Biochemist: The target is a TonB C-terminal domain-containing protein from Betaproteobacteria, possibly just one domain of it: MAAALCGCIAAPAAKAQVPELSHSFVRPVTFVPPELPADFGKQMAGTVFTLSLVVDPFGRVERIETLEPANPLLRKAIDEVARYWMFHPQVDRARCETEPGAGRIQLEFAAGESRPRMWMSMRADRPAAGEAMKLVGRPPVPEYPRSALQGGVAAQAYATAFKQADGSITDIKVRALVSRNAPPGRDWGFERSVRTAMAQYRFEPDPGVQPICFIVPFAFRIDR

The starting binder is a nanobody, numbered sequentially along the chain: QVQLQESGGGLVQAGGSLRLSCAASGTTGEINTMGWYRQAPGKERELVASITRGGSTNYADSVKGRFTISRDNAKNTVYLQMNSLKPEDTAVYYCAVLVVELSPLWLLTFYWGQGTQVTVSS

Modelled complex:
């Protein structure tokens, strides 16, 4: 029994809530399933495929290592959609920054279905520190950088920081990945915007506890 | 789906006034910053004015003292009062809205309106 959990619970509108802040393992944000002919599901019903991959520090699939059992048709279908998958990256808790991390995805087709069920095994190494992280007031929202709006540039970012016992935060690090339509080598201001907002975060003091590494994910999109 | 309903553009003589309106609807997220951008032919789209949910405003230097941005949070509507209009204000004006959602991550989506033409004749 593997529970494939994403944080895709439909949120109530208009509530300013702090994202889930305290985890250290790869987990899915956006999953597009591969699509295959329905007769593939008939032939392969009951087979559970395991896809091993590495997620980079920006939350994208860096590489696919193995598909077991091997199946070239399924592997090709996965390769076509995996570039659109997004994950919370692995976090090095000691250095408090994102790093490459291993992921394992299970896929199973039911007879007659063109898309598989997909899930990830939960990691046992999740830190238990989320209970100590109560934000004071409403967290500031990063500004969408003006140059990025003018250029039609989207991004996603992950910010890590230590929450201190006195409720302050330190050692803010931001990794941002801009959309493919952006000219390379240009600073669009996403890291600066996220850092500015994060610097204003304040948590309730929790005296006597060790600093807690936490991660905040951001997505910047333009929709017409 | 977020929808932006713009109104209030048109033709006006130099020195005149116009009031632009934009109502936002269809969002499941929180409407944060609202504003107006403009684009003249052959030029890049530029910020004219923006206003946060808390009422903080930002104006382009070229419009300070002449334009006033305001919003009605109950109606999710932003307004741009444009006074002392000059021919150089001629442009397509776009409503812009930042919507913020929190699930499973901070999602900041910027929406553009269709644009409304403002023409200032001398």
């Amino acid at each position: 029994m593997a529970a494939a959990l994403c944080g895709c619970i439909a949120a109530p509108a208009a509530k300013a809530q702090v994202p889930e802040l305290s985890h250290s393992f790869v987990r899915p944000v956006t999953f597009v399933p591969p699509e295959l002919p329905a007769d593939f599901g008939k032939q392969m019903a009951g087979t559970v495929f395991t896809l091993s991959l590495v997620v980079d520090p920006f939350g994208r699939v860096e590489r696919i290592e193995t598909l077991e059992p091997a199946n070239p048709l399924l592997r090709k279908a996965i390769d076509e959609v995996a570039r659109y998958w997004m994950f919370h990256p692995q976090v090095d808790r000691a250095r408090c920054e994102t790093e490459p991390g291993a992921g394992r995805i299970q896929l199973e087709f039911a007879a007659g279905e063109s898309r598989p069920r997909m899930w990830m095994s939960m990691r046992a190494d999740r830190p238990a520190a989320g209970e100590a992280m109560k934000l004071v007031g409403r967290p500031p929202v990063p500004e969408y950088p003006r140059s990025a709006l003018q250029g039609g540039v989207a991004a996603q970012a992950y910010a890590t920081a230590f929450k201190q016992a006195d409720g302050s935060i330190t050692d803010i690090k931001v990794r941002a990945l801009v959309s493919r339509n952006a000219p390379p080598g240009r600073d669009w201001g996403f890291e600066r915007s996220v850092r500015t907002a994060m610097a204003q975060y304040r948590f309730e003091p929790d005296p006597g506890v060790q600093p807690i590494c936490f991660i905040v994910p951001f997505a910047f999109r333009i929709d017409r | 789906q977020v929808q932006l309903q713009e109104s209030g553009g048109g033709l006006v003589q130099a020195g005149g006034s116009l009031r632009l309106s934009c109502a936002a609807s269809g969002t499941t997220g929180e409407i944060n910053t609202m504003g107006w951008y403009r684009q003249a032919p052959g030029k890049e789209r530029e910020l004219v004015a923006s206003i946060t949910r808390g009422g903080s405003t930002n104006y382009a230097d070229s419009v300070k003292g002449r334009f006033t941005i305001s919003r009605d949070n109950a109606k999710n509507t932003v307004y741009l009062q444009m006074n002392s209009l000059k021919p150089e204000d001629t442009a397509v004006y776009y409503c812009a809205v930042l919507v913020v959602e929190l699930s499973p991550l901070w999602l900041l989506t910027f929406y553009w309106g269709q644009g409304t033409q403002v023409t200032v004749s001398s």

Where does it sit?

Structural biologist: Its CDR3 runs beside the target's strand from P217 to D223, making backbone hydrogen bonds through binder residues W106, L108 and F110. CDR3 side chains also reach the target's loop from R138 to Y144. The binder's framework meets a target helix at R146 and Q150, and E30 in CDR1 forms a salt bridge with the target's R138. All structures and binding changes here are computational predictions, unconfirmed by measurement.

Biochemist: With that design as the template, the first variant has L to V at position 102 and L to R at position 108, both in CDR3. What happens?

Structural biologist: L102 lies against the target's A16 through P19, while L108 nestles among its V141, P142 and F220. The pair is computed to be strongly unfavorable, and the variant has no reliable pose. A charged arginine probably suits that hydrophobic patch poorly, though the valine may contribute.

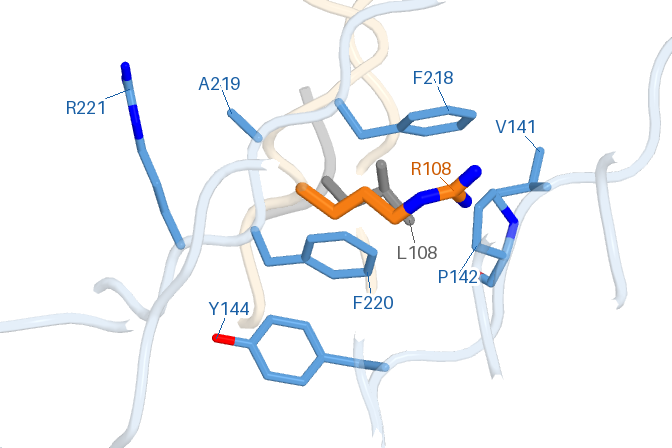
L to R at position 108, laid onto the earlier pose near the target's V141, P142 and F220, with the old side chain gray, the new one orange and target residues blue. Dashes in these pictures mark polar contacts in a single prediction; the text follows the consensus of the predictions, so the two can differ.

Biochemist: What about R to W at position 53, in CDR2, with L to D at position 107, in CDR3?

Structural biologist: The binder's R53 sits near a like charge, the target's R138, and L107 rests on the target's A219 and R221. Together the edits are computed to be unfavorable. W53 only grazes R138. D107 forms a salt bridge with R221 but gives up the leucine's packing, and the binder's L105 loses touch with A219. The lost packing may outweigh the charge pair, or the tryptophan may be responsible.

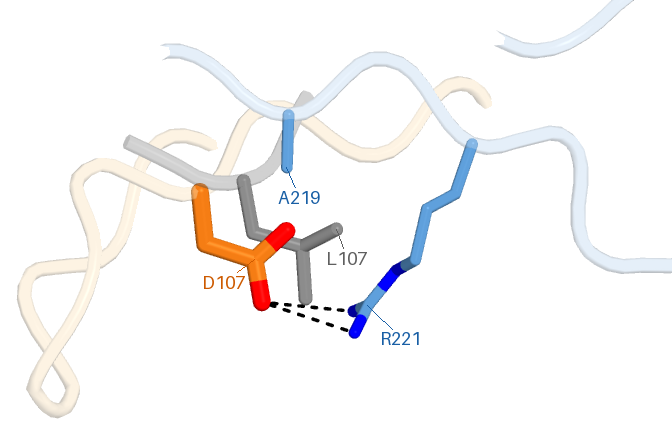
L to D at position 107, with the target's A219 and R221.

Biochemist: Suppose we take L to H at position 102 and L to F at position 108.

Structural biologist: Again, these leucines cover the target's A16 through P19 and its V141, P142 and F220, respectively. The computed effect is highly unfavorable, with no dependable pose. Phenylalanine is still hydrophobic, so its shape could be the trouble, but I can't separate it from the histidine.

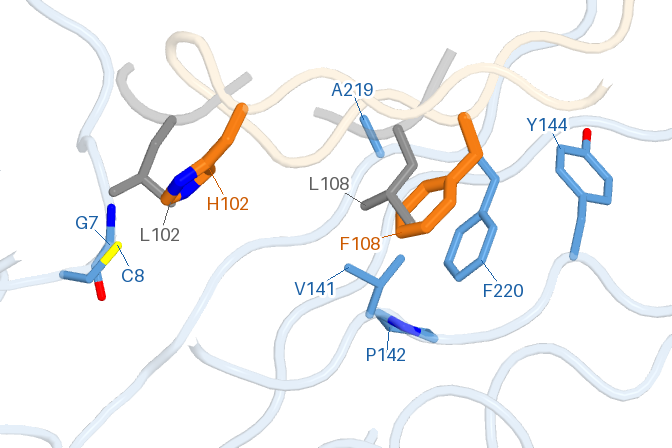
L to F at position 108 and L to H at position 102, with target residues including G7, C8, V141, P142 and F220.

Biochemist: And L to I at position 105 with L to W at position 108?

Structural biologist: L105, also in CDR3, lies over the target's P217, F218 and A219, while L108 occupies the patch by F220. This combination is computed to be very unfavorable, and its placement is uncertain. Tryptophan may be too bulky to let the backbones pair, although the isoleucine's effect is unknown.

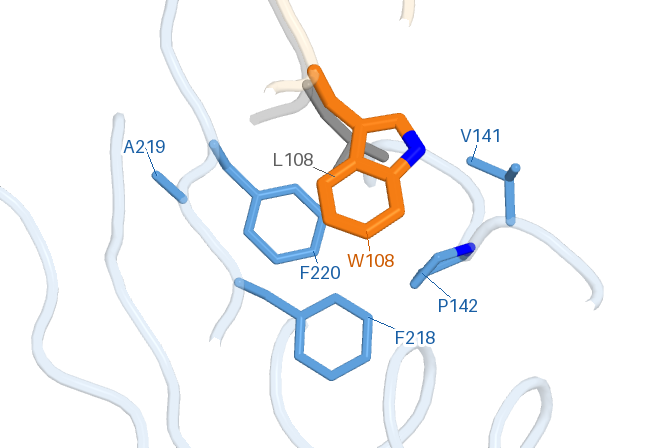
L to W at position 108, laid onto the earlier pose beside the target's V141, P142 and F220.

Biochemist: How does L to V at position 108 fare alone?

Structural biologist: The leucine touches the target's V141, P142 and F220, and its backbone bonds to A219 and R221. Shortening it is computed to be unfavorable. Valine keeps the hydrogen bonds and the contacts with P142 and F220, but no longer reaches V141. Taken with the paired edits, this suggests a snug site that leucine's size and shape fit well.

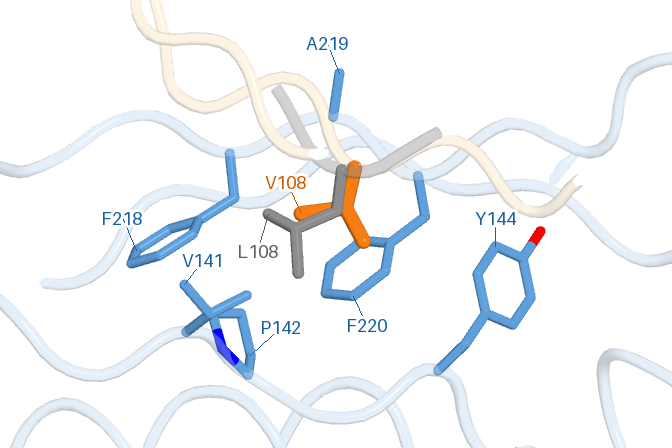
L to V at position 108, with the target's V141, P142 and F220.

Biochemist: Next comes W to M at position 106 with L to E at position 107.

Structural biologist: W106 contacts the target's P139, V141 and F218, and L107 leans on its A219 and R221. This pair is computed to be favorable and becomes the template. M106 keeps V141, F218 and the backbone bonds, trading P139 for P142, while the binder's L102 picks up P139. E107 preserves the leucine's contacts and adds a salt bridge to R221. Glutamate, longer than aspartate, plausibly supplies both packing and charge, but neither edit can be credited alone.

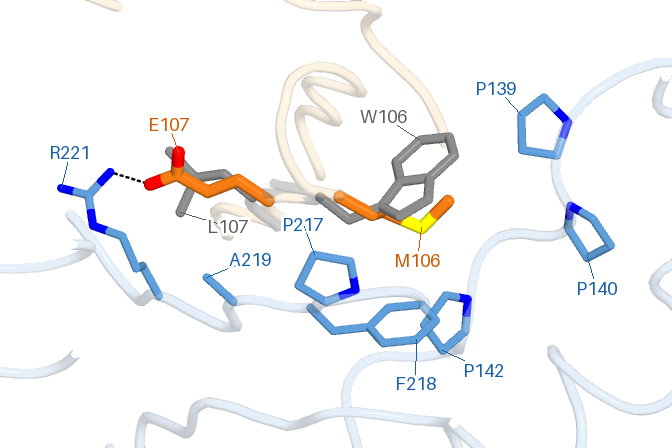
W to M at position 106 and L to E at position 107, with the target's P139, P142, F218, A219 and R221.

Biochemist: On that template, what does R to Y at position 53 do?

Structural biologist: It removes the arginine near the target's positive R138, and is computed to be unfavorable. The tyrosine makes no lasting contact with the target, so the contacts don't explain the loss.

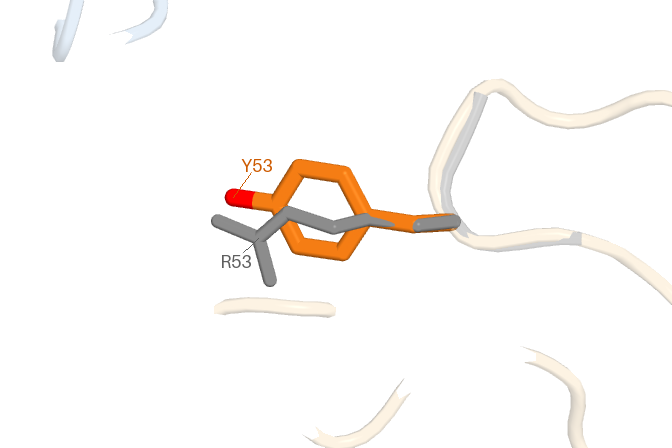
R to Y at position 53, with the old binder laid onto the new pose and no target residue close enough to draw.

Biochemist: What of N to F at position 32, in CDR1, with F to T at position 110, in CDR3?

Structural biologist: N32 just brushes the target's V141. F110 sits against its Y144 and L149, with backbone bonds to R221 and D223. The variant is computed to be severely unfavorable, and no trustworthy pose emerges. Small, polar threonine probably cannot replace the ring's hydrophobic contacts, though added bulk at position 32 could also interfere.

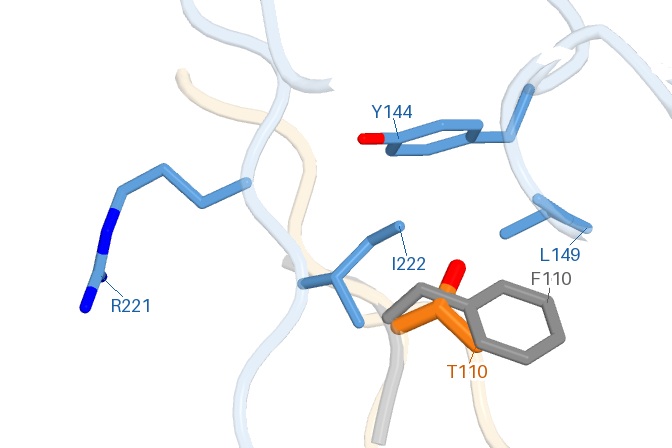
F to T at position 110, laid onto the earlier pose with the target's Y144, L149, R221 and I222.

Biochemist: And R to S at position 53?

Structural biologist: This also takes away the charge beside the target's R138. The edit is computed to be neutral, so the template keeps arginine. Serine has no stable target contact. Since neither serine nor tyrosine helps, the repulsion seems to cost little.

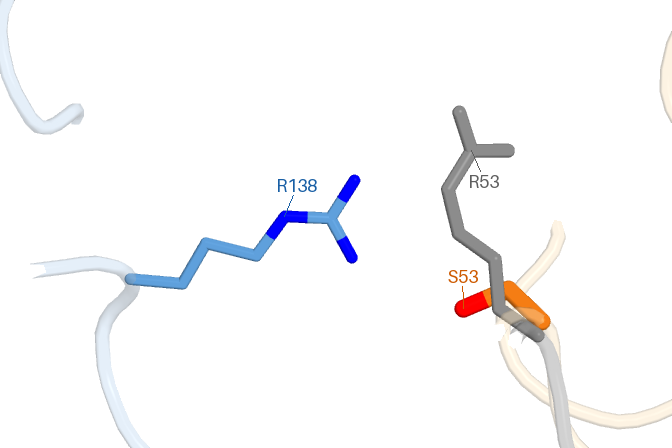
R to S at position 53, with the target's R138.

Biochemist: Does L to V at position 98 change anything?

Structural biologist: This CDR3 leucine only skims the target's V141, P142 and Y144. Its replacement is computed to make little difference and isn't kept. Valine loses even those light contacts, which presumably contribute little.

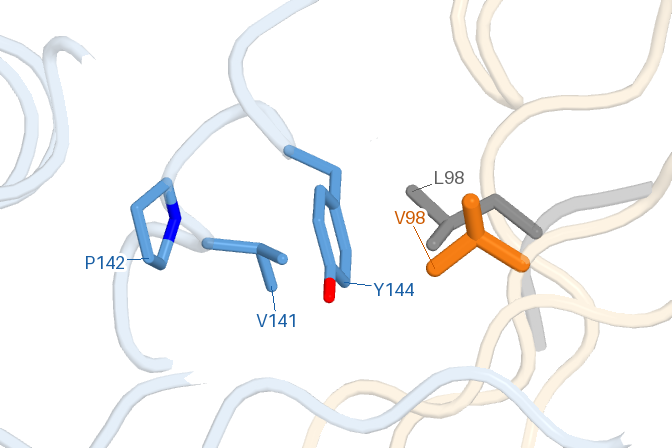
L to V at position 98, with the target's V141, P142 and Y144.

Biochemist: How about M to R at position 106?

Structural biologist: The methionine lies against the target's V141, P142 and F218, with backbone bonds to P217 and A219. Arginine there is computed to be unfavorable. It gains a hydrogen bond to the target's Y201 and keeps F218, but loses V141, P142 and the bond to P217. The binder's L102 also loses P139, and L105 loses F218. The new polar contact apparently cannot repay the disrupted hydrophobic cluster.

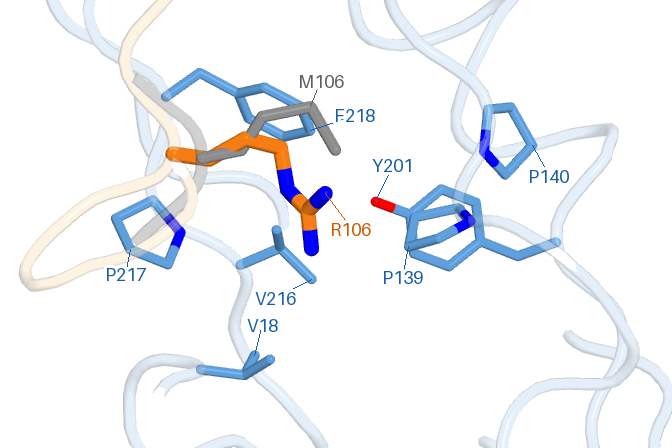
M to R at position 106, with the target's P139, Y201, P217 and F218.

Biochemist: What happens with L to E at position 105?

Structural biologist: The leucine covers the target's P217, F218 and A219. The computed result is essentially neutral, and the template stands. Glutamate holds on to P217 and exchanges the other contacts for hydrogen bonds with the target's H88 and Q156, probably an even trade.

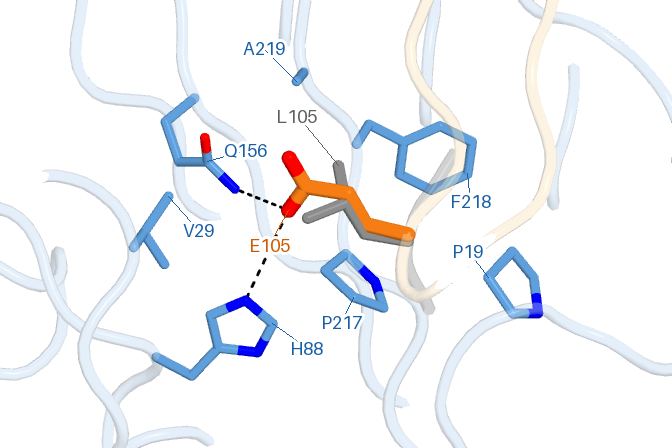
L to E at position 105, with the target's H88, Q156 and P217.

Biochemist: And S to G at position 103?

Structural biologist: That CDR3 serine has no persistent contact with the target. Glycine is computed to be favorable and joins the template. It makes no lasting contact either, and the binder's M106 loses P142, so contacts don't account for the gain. Glycine's backbone freedom might let the loop settle more easily.

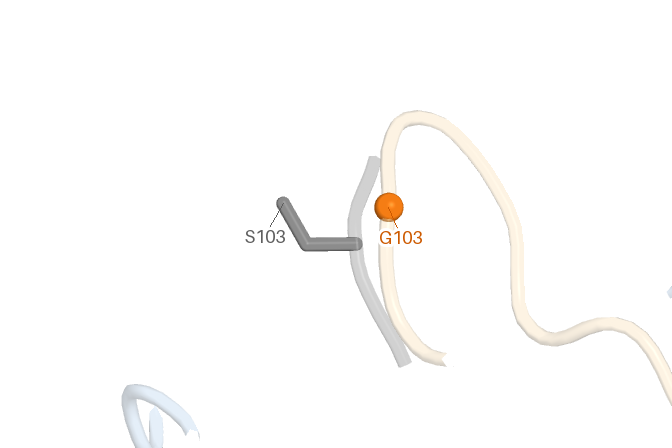
S to G at position 103, with no target residue near enough to draw.

Biochemist: What does L to W at position 105 do?

Structural biologist: In the current template, the leucine touches the target's P217 and A219. The edit is computed to be favorable and is carried forward. Tryptophan keeps both and extends to the target's V29, H88, Q156, Y158 and F218. Its broad ring likely covers surface that leucine leaves exposed. Elsewhere, the binder's R45 now approaches a like charge, the target's R224.

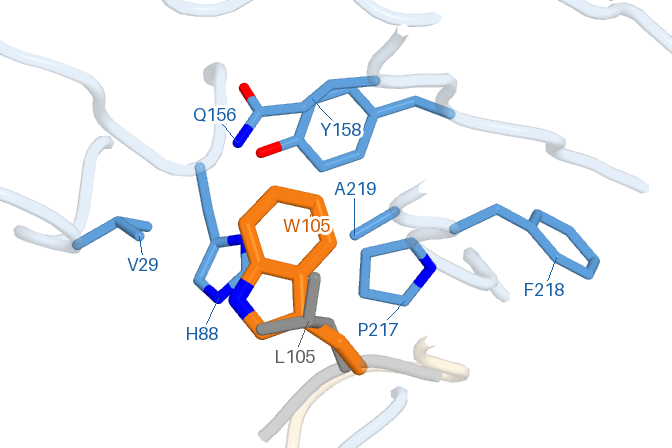
L to W at position 105, with the target's V29, H88, Q156, Y158, P217, F218 and A219.

Biochemist: Which design comes out best overall?

Structural biologist: The one carrying G103, W105, M106 and E107. Its predicted interface is confident, and it is computed to be far more favorable than the start: QVQLQESGGGLVQAGGSLRLSCAASGTTGEINTMGWYRQAPGKERELVASITRGGSTNYADSVKGRFTISRDNAKNTVYLQMNSLKPEDTAVYYCAVLVVELGPWMELTFYWGQGTQVTVSS

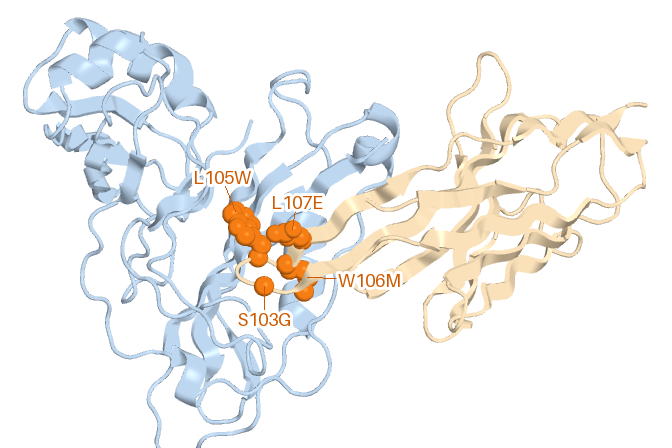
The whole final complex, with the target pale blue, the binder pale orange and side chains that differ from the start as orange spheres.

Biochemist: So what does this target want from a binder?

Structural biologist: The predictions favor a CDR3 that pairs with the target's P217 to D223 strand through binder positions 106, 108 and 110. They favor leucine at 108 against V141, P142 and F220, and hydrophobic methionine at 106. Phenylalanine at 110 appears worth keeping beside Y144 and L149, though it changes only in a paired edit. Position 105 suits a broad aromatic that reaches H88 and Y158, and 103 suits glycine. Glutamate at 107, favored together with M106, complements the target's R221.

The predictions argue against arginine at 106, tyrosine at 53 and valine at 108, and less certainly against bulky or charged residues at 108. A new hydrogen bond or salt bridge brings no predicted gain here when it comes at the expense of hydrophobic packing.